The starting design is a 123-residue nanobody modelled against the cyanophage baseplate Pam3 plug gp18 domain-containing protein from Acetobacteraceae, possibly just one domain of it. Nothing here is measured: the structures are predictions, and every effect on binding reflects how a model judges the interface.

Target sequence: MIQIPLIPTPSQTMNVVLNQQSYRLDLYQRSTGLYLNLWRNSAMIVSGALCQNKNPIIHASYLGIGGDLLFIDTLGNDDPRYDGLGSRFILVFIAAGEKQ

Starting nanobody: QVQLQESGGGLVQAGDSLRLSCAASGRTSSNLVMGWFRQAPGKEREFVAASFQTETPKDSVKGRFTISRNNAKNTVYLQMNSLKPEDTAVYYCVARDLDLSSGGNAFTRKPYWGQGTQVTVSS

Folding the sequences together gives this model.
């Protein structure tokens, strides 16, 4: 699995390479939680997904990615918030063949 | 079996500084996540700061608290400056051995918690 580096800010956008393909990832904090968009080229694959601890983000929304994105609370069991990104809350990509 | 030993708590006046230490011993790897939580009387346990690939203090204590780490000793420090009575709490060290090369196994291990050290800030 691959960790996606994050910084602890309320909003960030980055390019990520997942399973040898390039995507754009947006993260933004709302009062109700942390939300994620994922883009492939100009197409929005995931729109405003609520980020939850240990809950796959993509599911069946886009099977072409060959895996899924997952937030982990490394020190507890809470859903991610911006001020813990990069240390307490990490984002990982798990390729479909890596599930054990 | 990871054991955590906290030290550095005590009673101080508002505006003072304290430095907490937490040493991890036992079977550890270079992928050890370490951090601090605190629990004030009558309140739920709250996150304070973490050290992994970055050092991330909770936003409400940013600028006053700094987390730092000696990786060779698996020891994390919480430098607390400009202490306020609202910082009064039991401070807990927490650690988790995260080996991301293990795939899903990296997330099956439970965090280890210290016994806590009391910090009391009088006005």
């Amino acid at each position: 699995m691959i960790q996606i580096p994050l910084i602890p800010t309320p909003s960030q956008t980055m390019n990520v390479v997942l399973n040898q393909q390039s995507y754009r990832l947006d993260l933004y904090q709302r009062s109700t939680g942390l939300y994620l968009n994922l883009w492939r080229n100009s197409a929005m694959i995931v729109s405003g997904a609520l980020c939850q601890n240990k809950n796959p983000i993509i599911h069946a929304s886009y099977l072409g990615i060959g895996g899924d994105l997952l937030f982990i609370d490394t020190l507890g069991n809470d859903d991610p918030r911006y001020d813990g990104l990069g240390s307490r809350f990490i984002l990982v990509f798990i390729a479909a063949g890596e599930k054990q | 079996q990871v054991q955590l030993q906290e030290s550095g708590g005590g009673l101080v006046q508002a505006g003072d500084s304290l430095r907490l230490s937490c040493a991890a011993s036992g079977r550890t790897s270079s992928n050890l996540v370490m951090g601090w939580f605190r629990q004030a009387p009558g309140k739920e346990r709250e996150f304070v700061a973490a050290s992994f690939q970055t050092e991330t203090p909770k936003d409400s204590v940013k600028g006053r608290f700094t987390i730092s780490r000696n990786n060779a000793k698996n020891t994390v420090y919480l430098q607390m400056n400009s202490l306020k009575p609202e910082d009064t709490a039991v401070y807990y060290c927490v650690a988790r051995d995260l080996d991301l090369s293990s795939g899903g196994n990296a997330f099956t291990r439970k965090p280890y918690w210290g016994q806590g050290t009391q910090v009391t800030v009088s006005s």

Numbering is sequential along each chain rather than by an antibody scheme. The nanobody's Val33, Phe37, Val94 and Pro111 gather around the target's Leu75, and its framework residues Phe37 and Phe47 rest against target Arg88. CDR2 follows the target's loop from Tyr82 to Arg88, making hydrogen bonds along it. CDR3 runs from target Thr74 across to Met1 and Ile72. Each variant is made from the running best, initially this design, and compared with it.

The first variant changes alanine 50 to threonine and threonine 54 to serine. In CDR2, Ala50 lies against target Ser87 and Arg88, and Thr54 hydrogen-bonds to the backbone of target Gly86. The pair is predicted to be neutral and is not kept. Thr50 still meets Arg88, while Ser54 gives up the hydrogen bond and only grazes Ser87. Both mutations are modest in size, which may explain the tolerance.

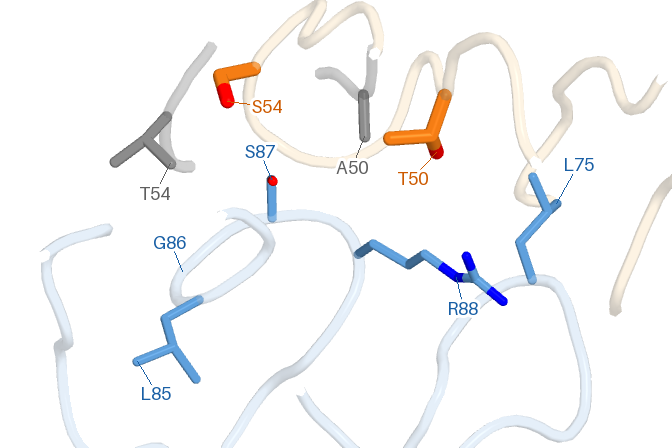
Alanine 50 to threonine and threonine 54 to serine near target Gly86, Ser87 and Arg88, with old side chains gray, new ones orange and target residues blue. Here and below, any dashes link polar atoms that lie close in one sampled model; the description keeps to bonds found in a majority of the models.

Threonine 56 to glutamine comes with leucine 98 to histidine. Thr56 touches target Pro8 and Gly84 and hydrogen-bonds to Ser87; Leu98 sits against target Thr74. By the model, this variant is far less likely to bind. It has no reliable placement on the target, so new contacts cannot be read. A longer residue at 56 or a more polar one at 98 could be responsible.

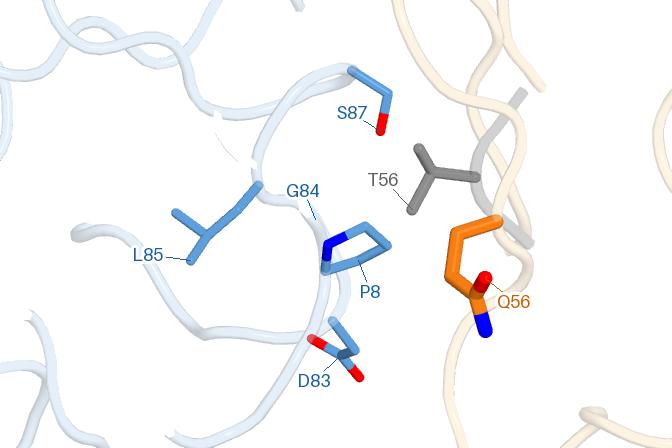
Threonine 56 to glutamine beside target Pro8, Gly84 and Ser87.

Another variant combines alanine 50 to histidine with arginine 96 to asparagine. Ala50 faces target Ser87 and Arg88. Arg96 hydrogen-bonds to the backbone of target Asp73 and Thr74, though it lies near the like-charged target Lys54. The mutations are predicted to destabilize the complex severely, and the model settles on no trustworthy pose. Histidine may crowd position 50, and asparagine may be too short to replace arginine's hydrogen bonds.

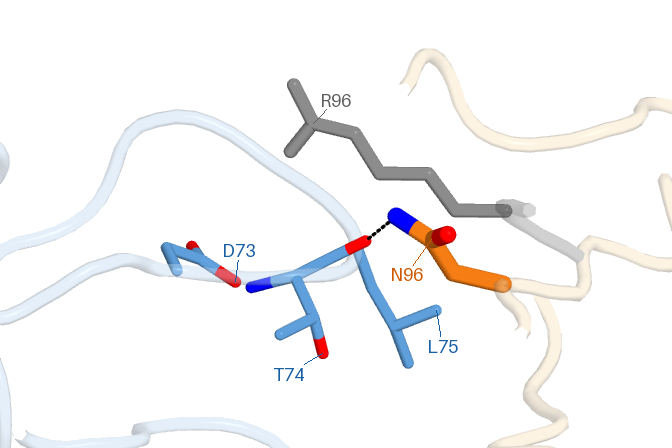
Arginine 96 to asparagine near target Asp73, Thr74 and Leu75.

Proline 111 to serine alters a CDR3 residue that leans on target Leu75. The modelled interaction is about as strong as before, and the proline stays. Ser111 hydrogen-bonds to the backbone of Leu75, apparently an even trade for the nonpolar contact.

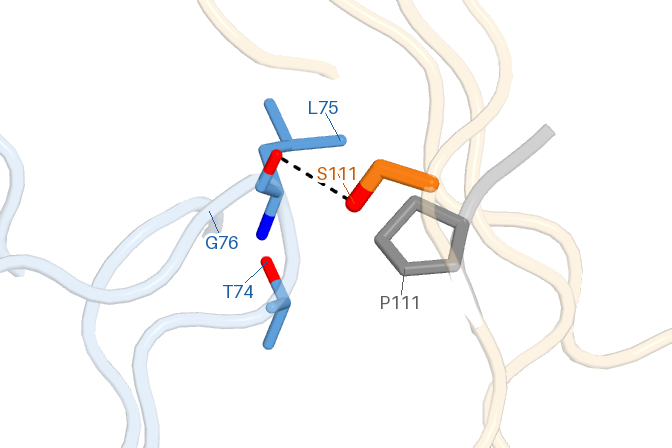
Proline 111 to serine next to target Thr74, Leu75 and Gly76.

Alanine 50 to tyrosine, on its own, replaces the methyl group lying against target Ser87 and Arg88. It is predicted to be strongly deleterious, and no convincing complex emerges. Since the variant with threonine here is tolerated, the likely problem is that a ring cannot fit between the nanobody's sheet and the target's loop.

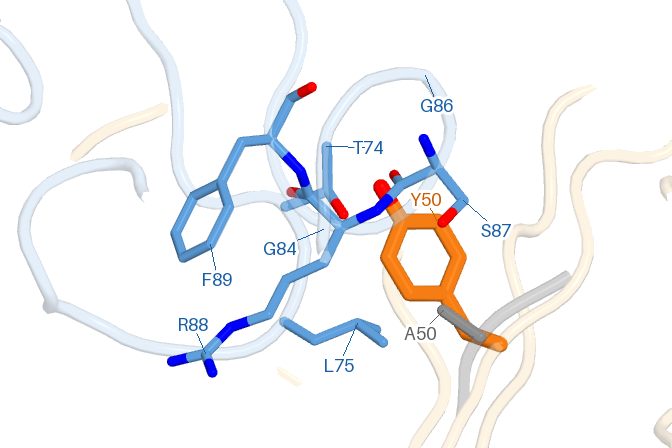
Alanine 50 to tyrosine, overlaid on the earlier pose, among target Thr74, Leu75, Ser87 and Arg88.

Glycine 35 to leucine adds a side chain where CDR1 only brushes target Leu75. The modelled interaction gets weaker. Leu35 reaches target Thr74, but the nanobody moves: its Val33 leaves Leu75, and its Phe37 and Phe47 both leave Arg88. Glycine probably provides the space that lets the target sit close.

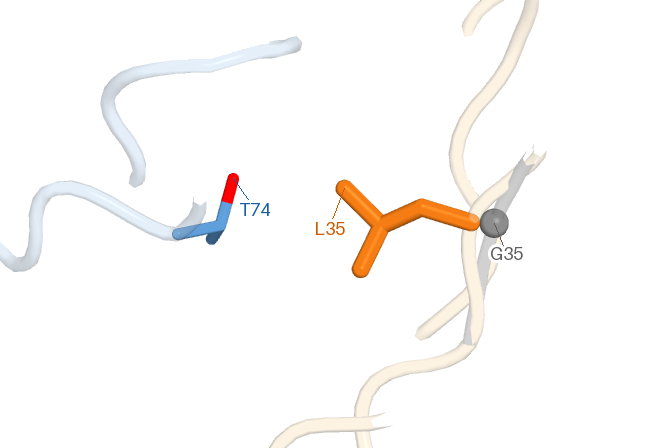
Glycine 35 to leucine by target Thr74, with the earlier binder overlaid on the variant's pose.

Lysine 58 to arginine keeps the charge of a CDR2 residue in faint contact with target Asp83. The prediction is essentially unchanged, so Lys58 remains. Arg58 does form a salt bridge with Asp83, but such pairs often gain little when they compete with water, which may be the case here.

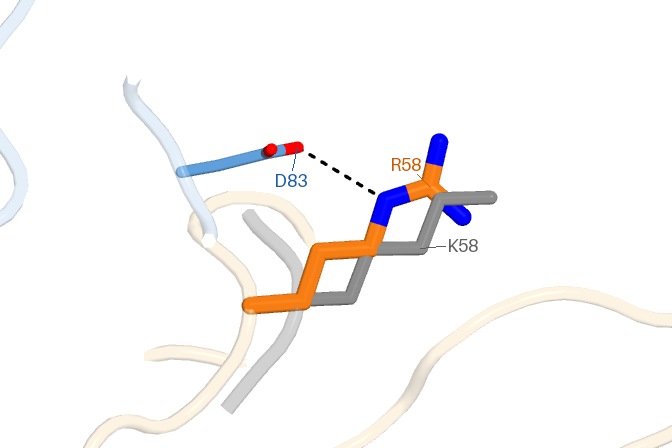
Lysine 58 to arginine beside target Asp83.

In CDR3, glycine 104 to serine is paired with alanine 106 to isoleucine. Gly104 grazes target Met1, and Ala106 has no consistent partner. Together they are predicted to stabilize the complex, and this variant becomes the running best. Ile106 now lies against Met1, which the nanobody's Leu100 and Phe107 relinquish, while Ser104 only skims target Lys99 and Gln100. In CDR2, Gln53 gains a backbone hydrogen bond with target Gly86, and Thr54 adds contacts with target Pro8 and Leu85. A larger hydrophobic group on Met1 is a plausible cause, though the two mutations are not separated.

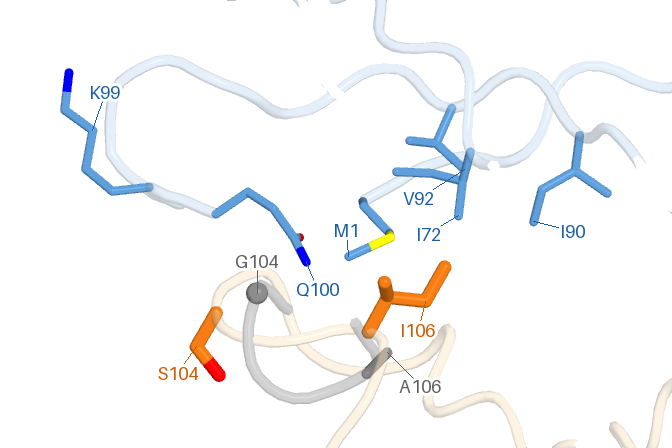
Alanine 106 to isoleucine and glycine 104 to serine near target Met1, Ile72, Lys99 and Gln100.

Valine 33 to glycine and serine 104 to asparagine follow. Val33 contacts target Thr74 and Leu75, and Ser104 is loosely near target Lys99 and Gln100. The computed effect is neutral, and neither is adopted. Gly33 keeps only a trace of the valine's contacts, and Asn104 has no steady partner. The nanobody's Phe47, Phe52 and Arg96 pick up contacts with Thr74 or Leu75, perhaps compensating.

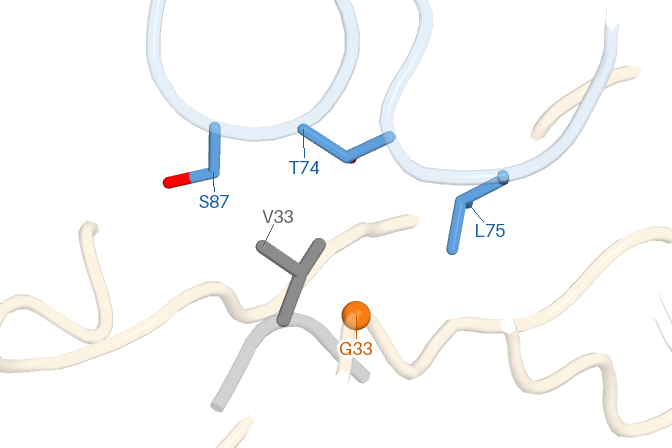
Valine 33 to glycine near target Thr74, Leu75 and Ser87.

Threonine 54 to glycine is tried with leucine 100 to proline. Thr54 touches target Pro8 and hydrogen-bonds along the backbone from Leu85 to Ser87; Leu100 lightly meets target Met1, Gln3 and Ile90. The modelled interaction gets much weaker. The pose shifts, neither new residue holds a contact, and the nanobody's Gln53 loses its bonds to target Gln3 and Gly86. Proline may distort CDR3, but this pair alone cannot assign the blame.

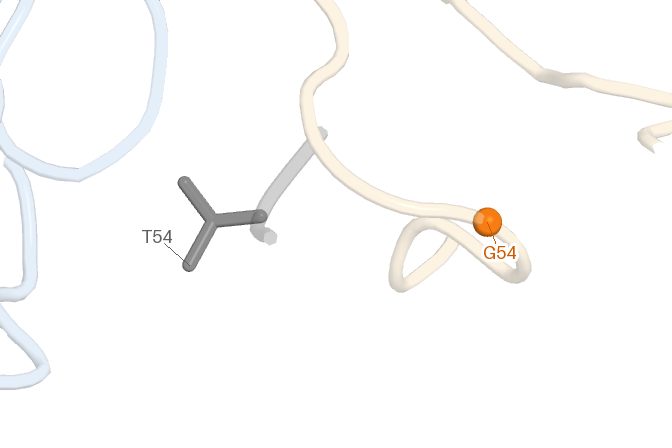
Threonine 54 to glycine, with the earlier binder overlaid on the variant's pose.

Serine 51 to aspartate accompanies glycine 103 to tyrosine. Ser51 just reaches target Ser87, and Gly103 hovers near target Met1 and Glu98 to Gln100. The model rates this variant less likely to bind. Tyr103 finds target Ile94 and Lys99, but Asp51 has no stable contact, and CDR2 loses interactions with target Pro8, Leu85 and Gly86. Either the new charge or the bulky ring might unsettle the fit.

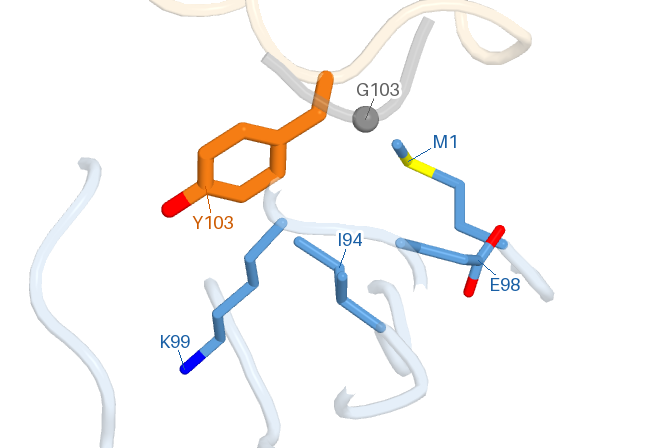
Glycine 103 to tyrosine near target Met1, Ile94, Glu98 and Lys99, with the earlier binder overlaid on the variant's pose.

Glycine 103 to valine is a single mutation at that same loose contact with target Met1 and Glu98 to Gln100. It is predicted to be beneficial and is carried forward in the new running best. Val103 nestles against Met1, Ile94 and Glu98. The nanobody's Leu98 gains target Ile90, its Leu100 regains Met1, and its Phe107 leaves Ile72 while forming a backbone hydrogen bond to target Lys54. Valine probably fills a gap on this largely nonpolar patch and may also steady the loop.

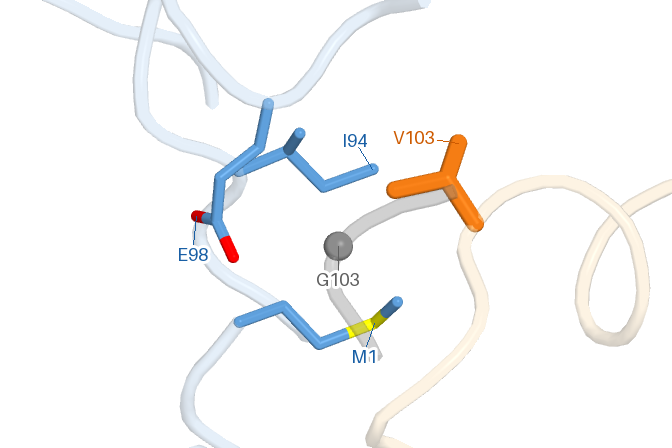
Glycine 103 to valine near target Met1, Ile94 and Glu98, with the earlier binder overlaid on the variant's pose.

Serine 51 to leucine enlarges a residue with only a glancing contact to target Ser87. The mutation is predicted to destabilize the complex. Leu51 gains nothing, while the nanobody's Gln53 loses its bonds to target Gln3 and Gly86, and its Thr54 comes off target Pro8. The aspartate variant shows similar losses, suggesting that serine helps maintain the shape of CDR2.

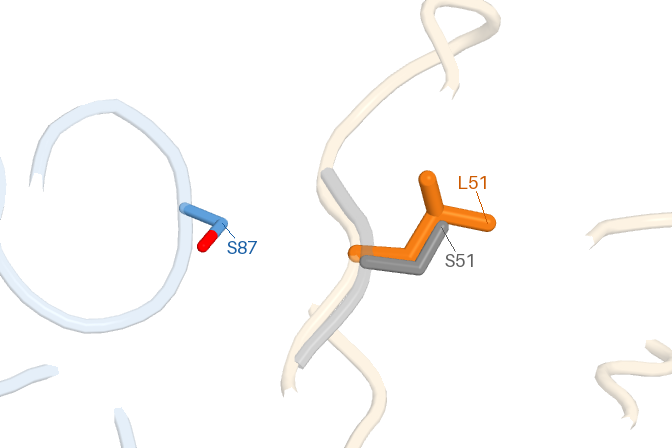
Serine 51 to leucine beside target Ser87.

Phenylalanine 52 to histidine is combined with leucine 100 to valine. Phe52 covers target Ser87 and Ile90, and Leu100 rests on target Met1. The predicted effect is deleterious. Val100 keeps Met1, but His52 no longer reaches Ile90, and the nanobody's Thr54 loses its bond to the Ser87 backbone. A smaller, polar ring is likely a poorer partner for isoleucine, although the valine may contribute too.

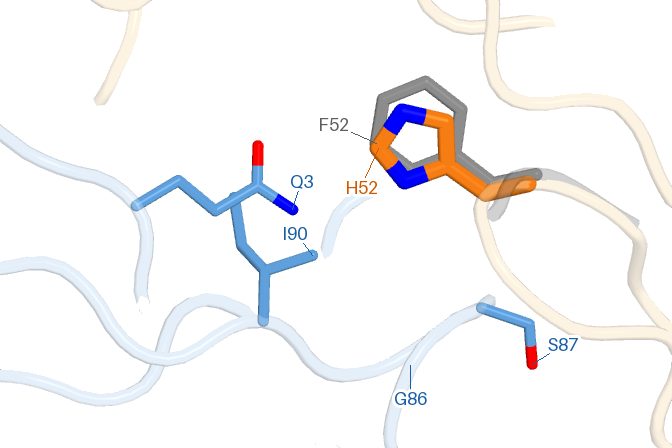
Phenylalanine 52 to histidine near target Gln3, Gly86, Ser87 and Ile90.

Valine 33 to asparagine and alanine 50 to tryptophan change neighbors that face target Thr74 and Leu75, and target Ser87 and Arg88, respectively. Binding becomes far less likely by the model, which cannot place the nanobody with confidence. Tryptophan is the stronger suspect, since tyrosine alone at 50 has the same effect, but a polar residue beside Leu75 could add to it.

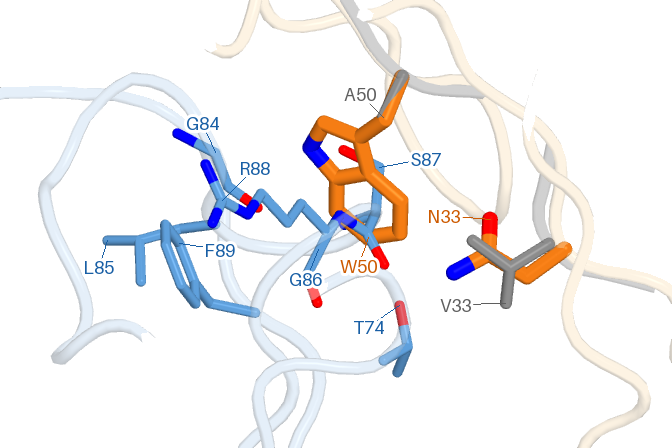
Alanine 50 to tryptophan and valine 33 to asparagine, overlaid on the earlier pose, near target Thr74, Ser87 and Arg88.

Threonine 54 to glycine returns, now with phenylalanine 107 to leucine. Thr54 engages target Pro8 and the Leu85 to Ser87 backbone. Phe107 contacts target Lys54, Leu70 and Ile94, with a backbone hydrogen bond to that lysine. The pair is predicted to make little difference and is set aside. Gly54 only brushes Gly86 and Ser87, and Leu107 retains just the hydrogen bond. The contacts do not explain why these losses cost so little. The result does point toward Pro100 as the problem in the earlier Gly54 variant, though the running best has since changed.

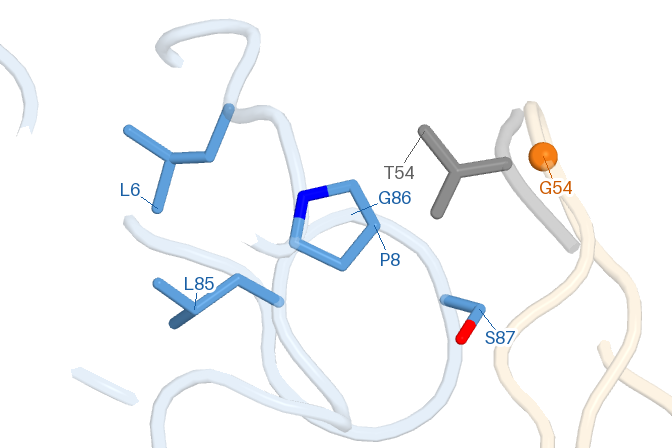
Threonine 54 to glycine near target Pro8, Leu85, Gly86 and Ser87.

Threonine 54 to lysine is paired with proline 57 to valine. Thr54 has the same contacts with target Pro8 and Leu85 to Ser87, and Pro57 grazes target Asp83. The modelled interaction gets stronger, making this the running best. The nanobody's new Lys54 stretches along target Ile7, Pro8 and Gly86 and keeps the backbone hydrogen bond with Gly86. Val57 stays marginal to Asp83. With no salt bridge in evidence, the gain may come from lysine's long aliphatic stem, or from a CDR2 freed of its proline.

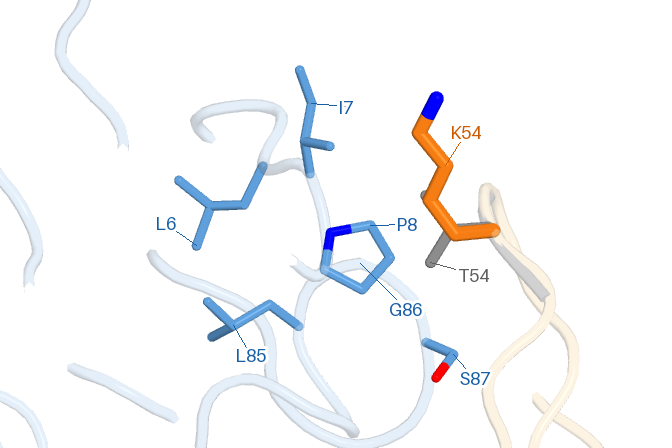
Threonine 54 to lysine near target Ile7, Pro8 and Gly86.

This variant is the best overall, with a confidently modelled interface and a far greater predicted likelihood of binding than the start. It carries threonine 54 to lysine, proline 57 to valine, glycine 103 to valine, glycine 104 to serine and alanine 106 to isoleucine.

Final nanobody: QVQLQESGGGLVQAGDSLRLSCAASGRTSSNLVMGWFRQAPGKEREFVAASFQKETVKDSVKGRFTISRNNAKNTVYLQMNSLKPEDTAVYYCVARDLDLSSVSNIFTRKPYWGQGTQVTVSS

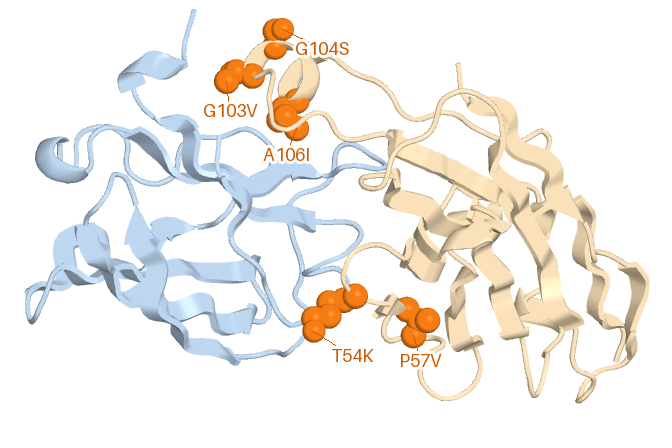
The whole final complex, with the target pale blue, the nanobody pale orange and the side chains that differ from the start as orange spheres.

The predictions favor a binder that covers the target's Met1, Ile72 and Ile94 patch with medium-sized aliphatic side chains from CDR3. Val103 has the clearest support, and Ile106 fits the same pattern. Around target Thr74, Leu75 and Arg88, the favored design keeps Phe37, Phe47 and Arg96, and needs room: glycine at 35 and a small residue, alanine or threonine, at 50.

Along the target's Tyr82 to Ser87 loop, the model prefers CDR2 with Ser51 intact, Phe52 reaching target Ile90, and Gln53, Thr56 and Asp59 supplying hydrogen bonds, although several of these are never changed alone. Position 54 is more permissive, with lysine present in the best design. The mutations to avoid are rings at 50, leucine at 35, larger residues at 51 and probably proline at 100. An added salt bridge from 58 or hydrogen bond from 111 brings no predicted gain.